Single-residue edits in a minibinder against a DUF1798 family protein

The binder covered a surface of helices and loops on its target, a DUF1798 family protein from Bacillaceae, where aromatic and aliphatic side chains lay among polar and charged ones. All structures and binding effects described here were computed, and none was measured.

Target sequence: MTENHQLMEYTTKLLEAVEYALDTFYKVKESGVDKDFYEIVRPFANQIKELNDKWKEMATEWVQKSKPDYLNKIQINTAADHIEIISIQAFFTQTSKKRFLDSAKSVKYILQTLLDALKNETK

Starting binder, 75 residues: SIKEETQRKIREVLFAASMSLHFAEQKVKKNERMEAAGIGPGEAAVSREIDEKKFATAAKTFDKAKELLRKVDAL

The two are predicted to dock like this:
């Protein structure tokens, strides 16, 4: 399995995690009930942290080697930070809708941009 | 209402404590990995003690806030 194929897999998994977080955010806002930290939030956040750290490492290396005009290391680092935060924020009713949606949109843009670039390289 | 405002403030504390628990736990895990690799045992031991204390403090804050919310909800 090539490094780019593994990076594609991790990028796709993080996109799925962000979509799950978005769905969860809306359900939590509608119900008005926070999810339990130890039973729900912590296991999810820890799973995402492992994936996110590996993704960040691979994505940073790819950007350094490929040097695309449209994606830089600062954007990768910012996306990784946001992914970690939204993986917890999604479960709490107190989370600002504007802040959460802006962060999710920004993260999805970065992830999709990287995924598209990787798909073009492997074709 | 005063009850609703009190509940909101407690939930803000729970959210902040949850974030603190997460980041403190990640630092504890990092220290455990460094110890396993044999990196700077003196520095790792001091950092581990500090980070474990931060985790314990955040856990106490979370537990207290959760208990307080339970009591306020019952009002």
């Amino acid at each position: 399995m090539t490094e780019n194929h593994q990076l594609m897999e991790y990028t796709t998994k993080l996109l799925e995690a962000v979509e799950y977080a978005l769905d969860t955010f809306y359900k939590v806002k509608e119900s008005g009930v926070d999810k339990d930290f130890y039973e729900i939030v912590r296991p999810f956040a820890n799973q995402i942290k492992e994936l996110n750290d590996k993704w960040k490492e691979m994505a940073t290396e790819w950007v350094q080697k490929s040097k695309p005009d449209y994606l830089n290391k600062i954007q990768i680092n910012t996306a990784a930070d946001h992914i970690e935060i939204i993986s917890i924020q999604a479960f709490f009713t107190q989370t600002s809708k504007k802040r959460f949606l802006d962060s999710a949109k920004s993260v999805k843009y970065i992830l999709q941009t990287l995924l598209d670039a990787l798909k073009n390289e492997t074709k | 209402s005063i009850k609703e405002e009190t509940q909101r403030k407690i939930r803000e504390v729970l959210f902040a404590a949850s974030m603190s628990l997460h980041f403190a736990e990640q630092k504890v895990k990092k220290n455990e990995r460094m110890e396993a690799a044999g990196i700077g045992p003196g520095e790792a031991a001091v950092s581990r003690e500090i980070d474990e204390k931060k985790f314990a403090t955040a856990a106490k804050t979370f537990d207290k806030a959760k208990e307080l919310l339970r009591k306020v909800d019952a009002l």

The binder's first helix lay across the target's hydrophobic Phe37, Ile85, Ile88 and Phe92 and reached polar residues including Arg42, Asn46, Glu84 and Gln94. Its second helix met the target loop bearing Asp36, Phe37 and Tyr38. Each mutant carried one binder edit and was compared with the template, meaning the best design so far, initially the starting binder.

Mutant 1. Arg11 to Leu, in the first helix, was predicted to be very harmful. The arginine had rested against target Gln94, whereas the mutant could not be placed reliably on the target. A branched hydrocarbon may have been a poor match for this polar loop site. The template was unchanged.

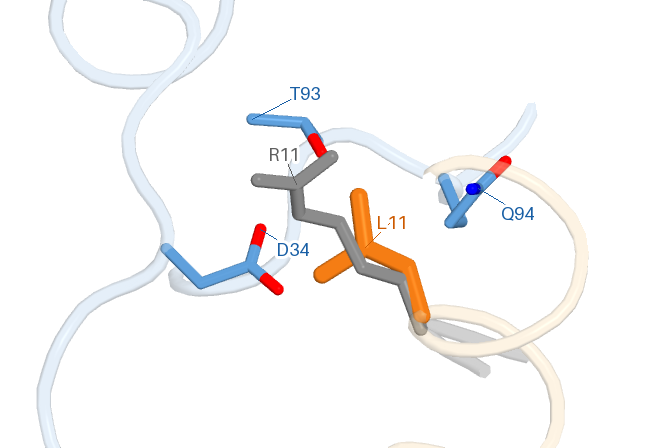
Arg11 to Leu, overlaid on the template's pose near target Asp34, Thr93 and Gln94, with the old side chain gray, the new one orange and target residues blue. These views use one predicted model apiece and draw its polar contacts as dashes; the description keeps to bonds found in a majority of the models.

Mutant 2. With Gln26 to Val, the binder was predicted to bind far worse, and the edit was dropped. From the first helix, glutamine had hydrogen-bonded to target Asn46 and lain against Lys49. No dependable complex emerged with valine, which is shorter and has no side-chain group able to make that bond.

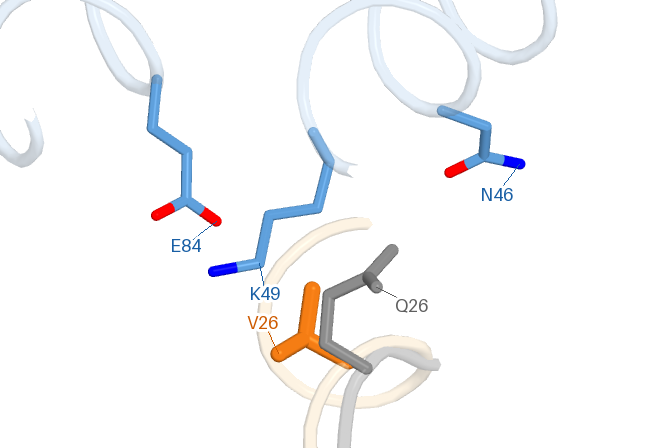
Gln26 to Val, with target Asn46, Lys49 and Glu84.

Mutant 3. Leu14 to Ile was predicted to be helpful. Neither side chain made steady contact with the target from this first-helix position, and binder Arg11 lost its packing against target Gln94, so the contacts did not explain the gain. This mutant became the template.

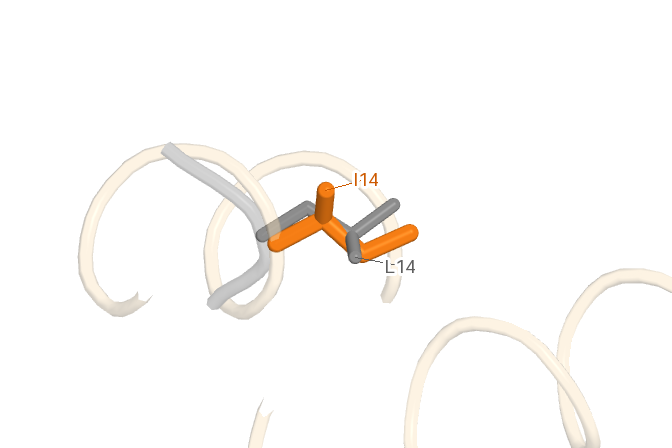
Leu14 to Ile, with no target residue near enough to be drawn.

Mutant 4. Glu25 to Leu was predicted to do great harm and was not kept. The glutamate, on the first helix, had formed a salt bridge with target Arg42, while the mutant's position on the target was uncertain. Leucine offers nothing to pair with a positive charge, which probably accounted for the loss.

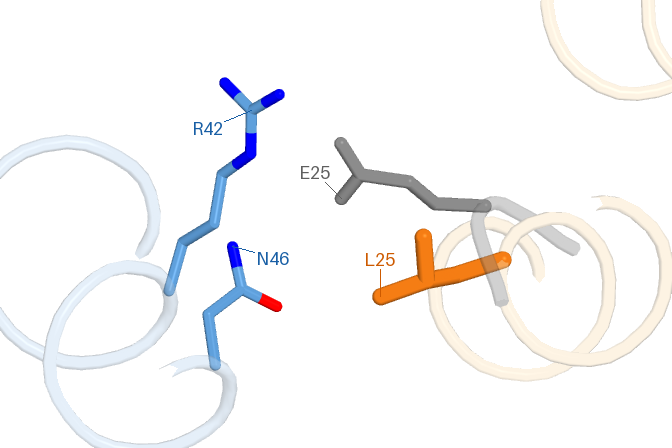
Glu25 to Leu, overlaid on the template's pose beside target Arg42 and Asn46.

Mutant 5. Ala59 to Asp, in the second helix, gave a mutant predicted to bind worse. Alanine had only grazed target Tyr38, and aspartate formed a hydrogen bond to it. The cost of partly withdrawing a carboxylate from water may have outweighed the new bond. Ala59 was retained.

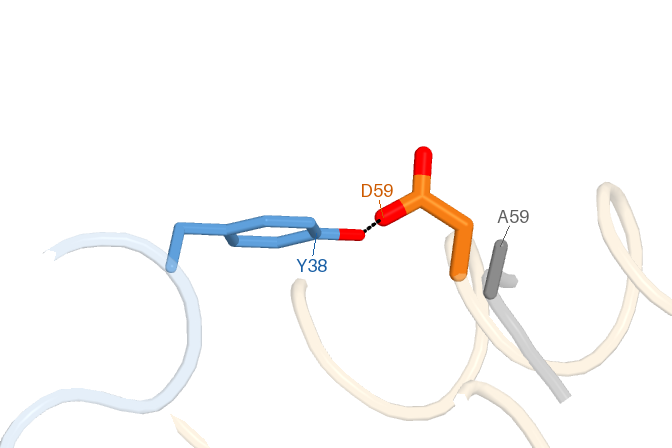
Ala59 to Asp, beside target Tyr38.

Mutant 6. Arg11 to Lys was predicted to be harmless, with no clear benefit. In this template arginine made only glancing contact with target Asp34 and Gln94, and lysine settled against Gln94. Another long, positively charged side chain apparently served about as well. The template kept arginine.

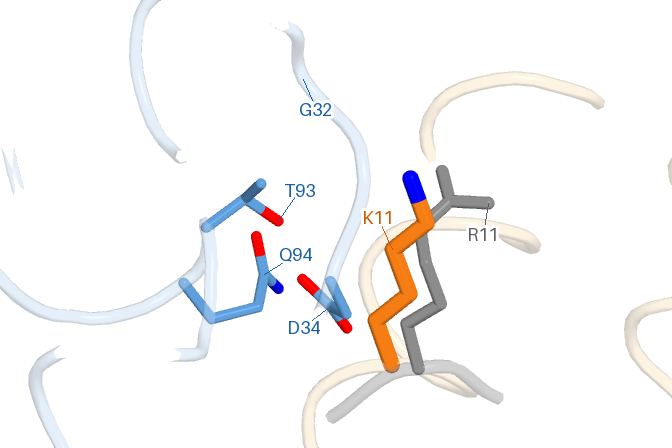
Arg11 to Lys, among target Gly32, Asp34, Thr93 and Gln94.

Mutant 7. After Phe23 to Tyr, the binder was predicted to bind much worse. The phenylalanine ring, on the first helix, had leaned on target Glu84, but no convincing bound arrangement was found with tyrosine. The added hydroxyl may have been hard to accommodate there, although the contacts did not establish this. The edit was discarded.

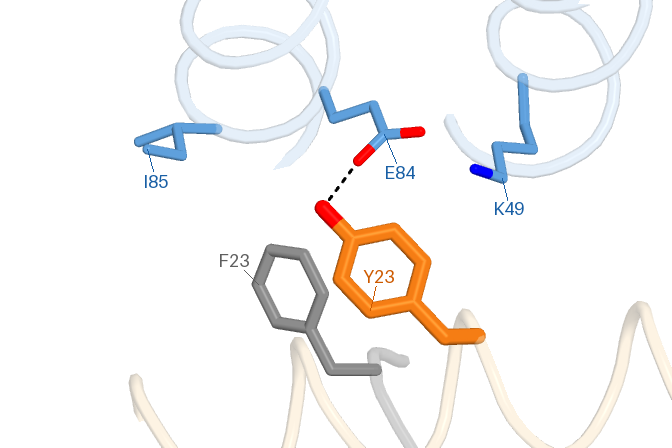
Phe23 to Tyr, with target Lys49, Glu84 and Ile85.

Mutant 8. Gln26 to Asn was predicted to be strongly harmful, so glutamine stayed. The template's hydrogen bond to target Asn46 and contact with Lys49 gave way to a poorly defined complex. Asparagine keeps the amide but is one carbon shorter. Together with the valine result, this suggested that the position needed glutamine's reach and that polarity alone was insufficient.

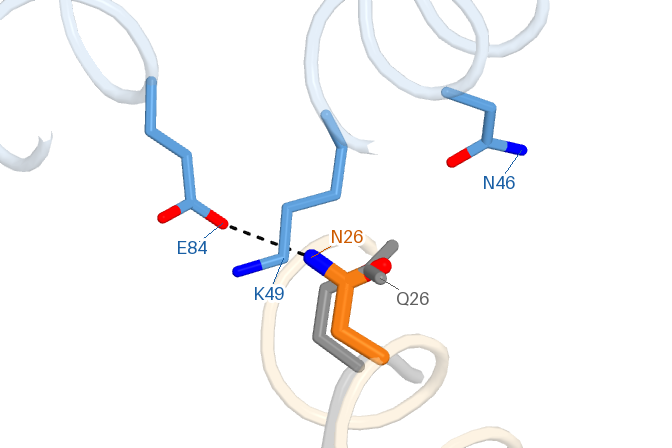
Gln26 to Asn, near target Asn46, Lys49 and Glu84.

Mutant 9. The Lys29 to Tyr mutant was predicted to bind far worse and was set aside. Lysine, further along the first helix, had merely brushed target Asn46, yet the mutant had no reliable placement. So light a contact did not explain so large an effect, though a rigid ring may have fitted poorly where a flexible chain had been.

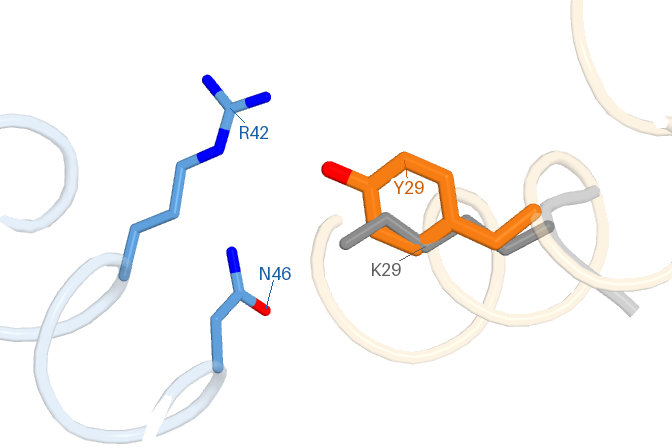
Lys29 to Tyr, with target Arg42 and Asn46.

Mutant 10. Phe15 to Leu yielded a binder predicted to bind better. On the first helix, phenylalanine had contacted target Gln89 and Phe92, whereas leucine contacted Phe92 and Gln94. Binder Arg11 regained its packing against target Gln94, while binder Lys66 lost its salt bridge to target Asp36. The smaller hydrophobic side chain perhaps let the helix sit more comfortably against the Phe92 loop. Leu15 joined Ile14 in the template.

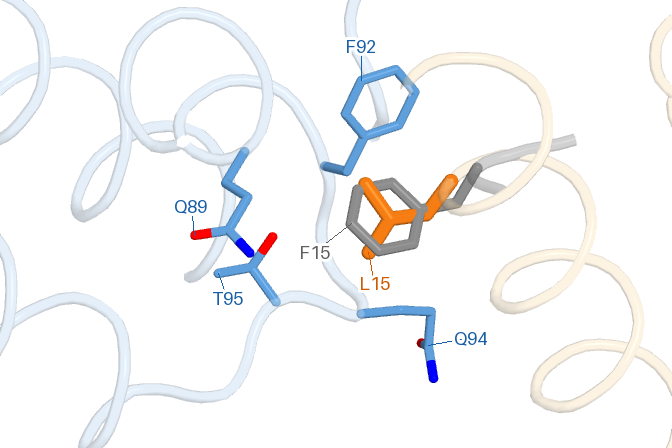
Phe15 to Leu, among target Gln89, Phe92, Gln94 and Thr95.

Mutant 11. Ala59 to Met was predicted to be neutral and was not adopted. Despite its length, methionine hardly engaged target Tyr38, much like alanine. Binder Asp63 gained a hydrogen bond to that tyrosine, but as with Asp59, such a bond came with no overall improvement.

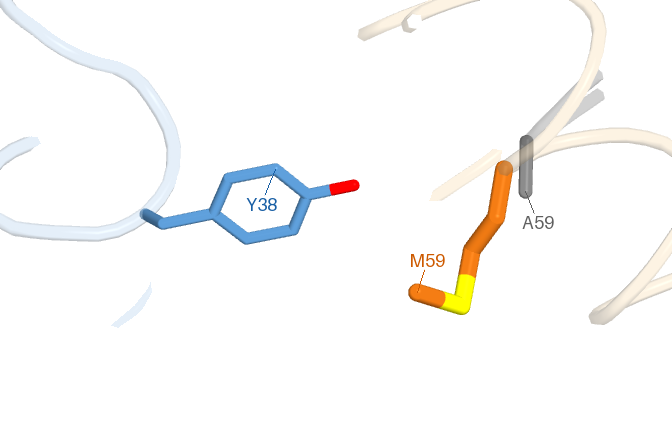
Ala59 to Met, beside target Tyr38.

Mutant 12. Glu25 to Ala was predicted to be severely harmful. It removed the carboxylate that had paired with target Arg42, and no trustworthy complex resulted. Since both small alanine and larger leucine fared badly, lost charge was a likelier cause than crowding. Glu25 remained.

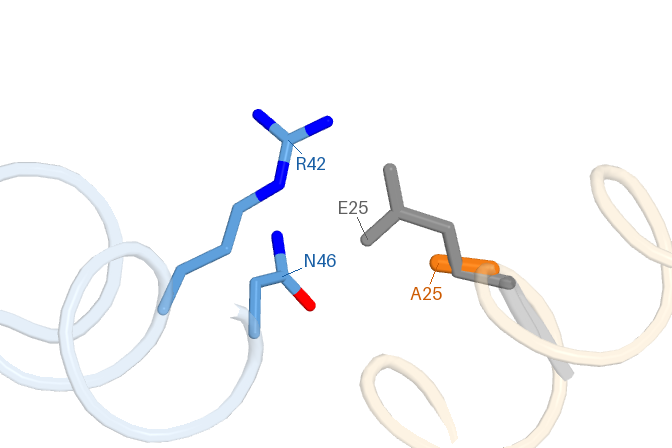
Glu25 to Ala, overlaid on the template's pose near target Arg42 and Asn46.

Mutant 13. With Phe62 to Tyr, in the second helix, the binder was predicted to bind far better. The ring still lay against target Phe37 and Tyr38, and tyrosine added hydrogen bonds to target Asp36 and the backbone of Phe37. Elsewhere, binder Lys66 recovered its salt bridge to Asp36 and binder Ile14 met target Phe92, while binder His22 lost its packing against target Ala45. The hydroxyl probably helped by engaging the loop's polar groups without sacrificing aromatic contact. This mutant became the template.

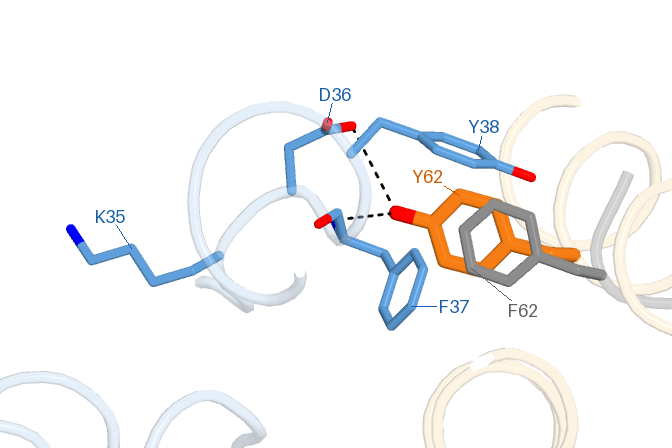
Phe62 to Tyr, with target Lys35, Asp36, Phe37 and Tyr38.

Mutant 14. Glu12 to Lys was predicted to leave binding about the same. Both side chains rested against target Gln94 from the first helix. The sign of the charge seemed to matter little beside this uncharged partner, and the template kept Glu12.

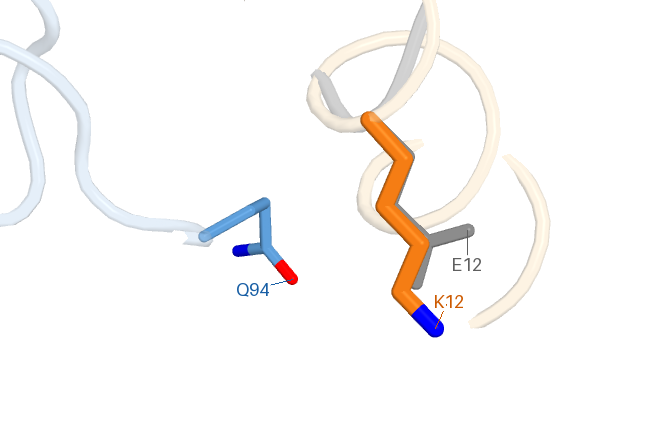
Glu12 to Lys, beside target Gln94.

Mutant 15. Arg11 to Gln was predicted to be neither helpful nor harmful. Glutamine preserved the contact with target Gln94 and added hydrogen bonds to Thr93, Gln94 and the backbone of Gly32, which may only have replaced bonds to water. With lysine and glutamine tolerated but leucine not, the position appeared to need a long polar side chain, charged or otherwise. Arg11 was retained.

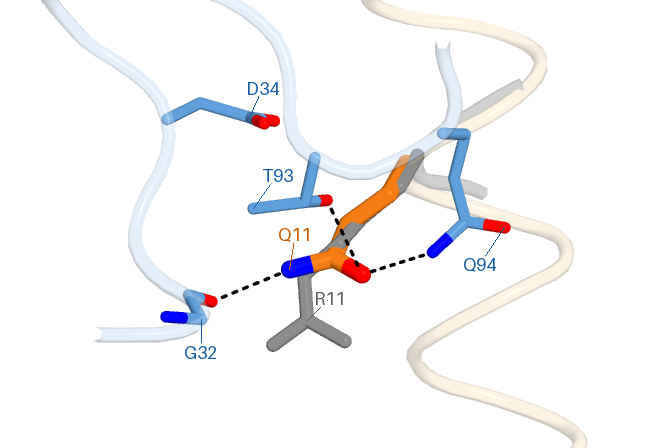
Arg11 to Gln, among target Gly32, Asp34, Thr93 and Gln94.

Mutant 16. His22 to Trp was predicted to be harmless but no improvement, and it was not carried forward. Histidine, on the first helix, had hydrogen-bonded to target Glu84 and lain against Glu84 and Ile88. Tryptophan gave up Glu84, kept Ile88 and reached target Phe37, Ala45 and Lys49. Broader packing plausibly offset the lost hydrogen bond.

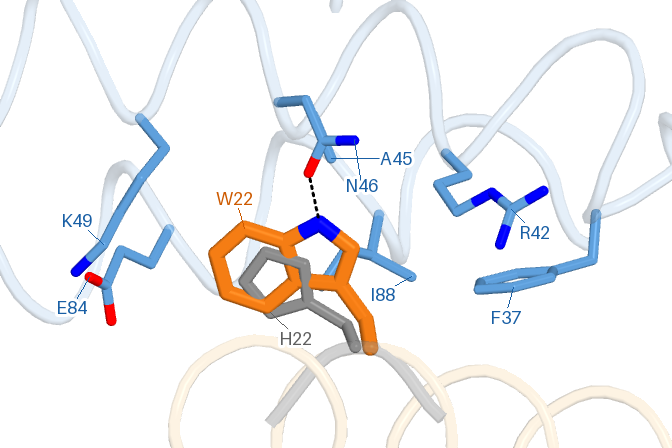
His22 to Trp, with target Phe37, Arg42, Ala45, Asn46, Lys49, Glu84 and Ile88.

The best design overall was mutant 13, which combined Leu14 to Ile, Phe15 to Leu and Phe62 to Tyr. It was predicted to bind far better than the starting binder, and its interface was modelled with confidence.

Final sequence: SIKEETQRKIREVILAASMSLHFAEQKVKKNERMEAAGIGPGEAAVSREIDEKKFATAAKTYDKAKELLRKVDAL

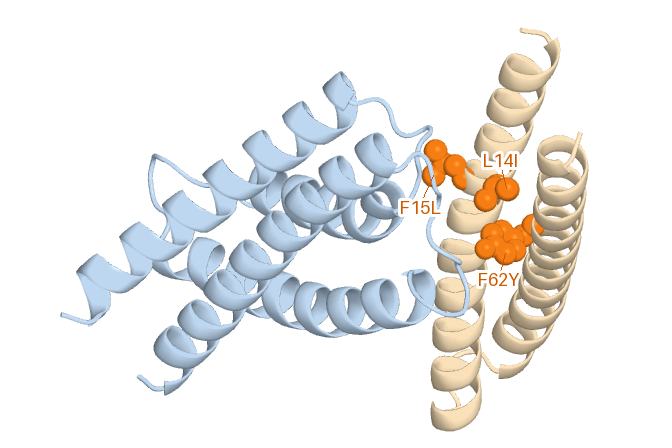
The whole final complex, with the target pale blue, the binder pale orange and the side chains that differ from the start as orange spheres.

Against this target, the predictions favored a largely hydrophobic first-helix face supported by well-matched polar side chains. Binder Ile14, Leu15, Ser18, Met19 and Leu21 together covered target Phe37, Ile85, Ile88 and Phe92, although positions 18, 19 and 21 were never varied. Isoleucine was preferred to leucine at 14, and leucine to phenylalanine at 15. The largest gain came from tyrosine at 62, which both packed against and hydrogen-bonded to the target's Asp36 to Tyr38 loop, alongside the salt bridge from binder Lys66.

The predictions also favored glutamate at binder position 25 for target Arg42, glutamine at 26 for target Asn46, and a long polar residue at 11 near target Gln94. Position 22 accepted histidine or tryptophan, and position 12 either charge. They weighed against leucine at 11, tyrosine at 23 or 29, nonpolar residues at 25, shorter side chains at 26 and aspartate at 59. An added hydrogen bond did not by itself signal better predicted binding.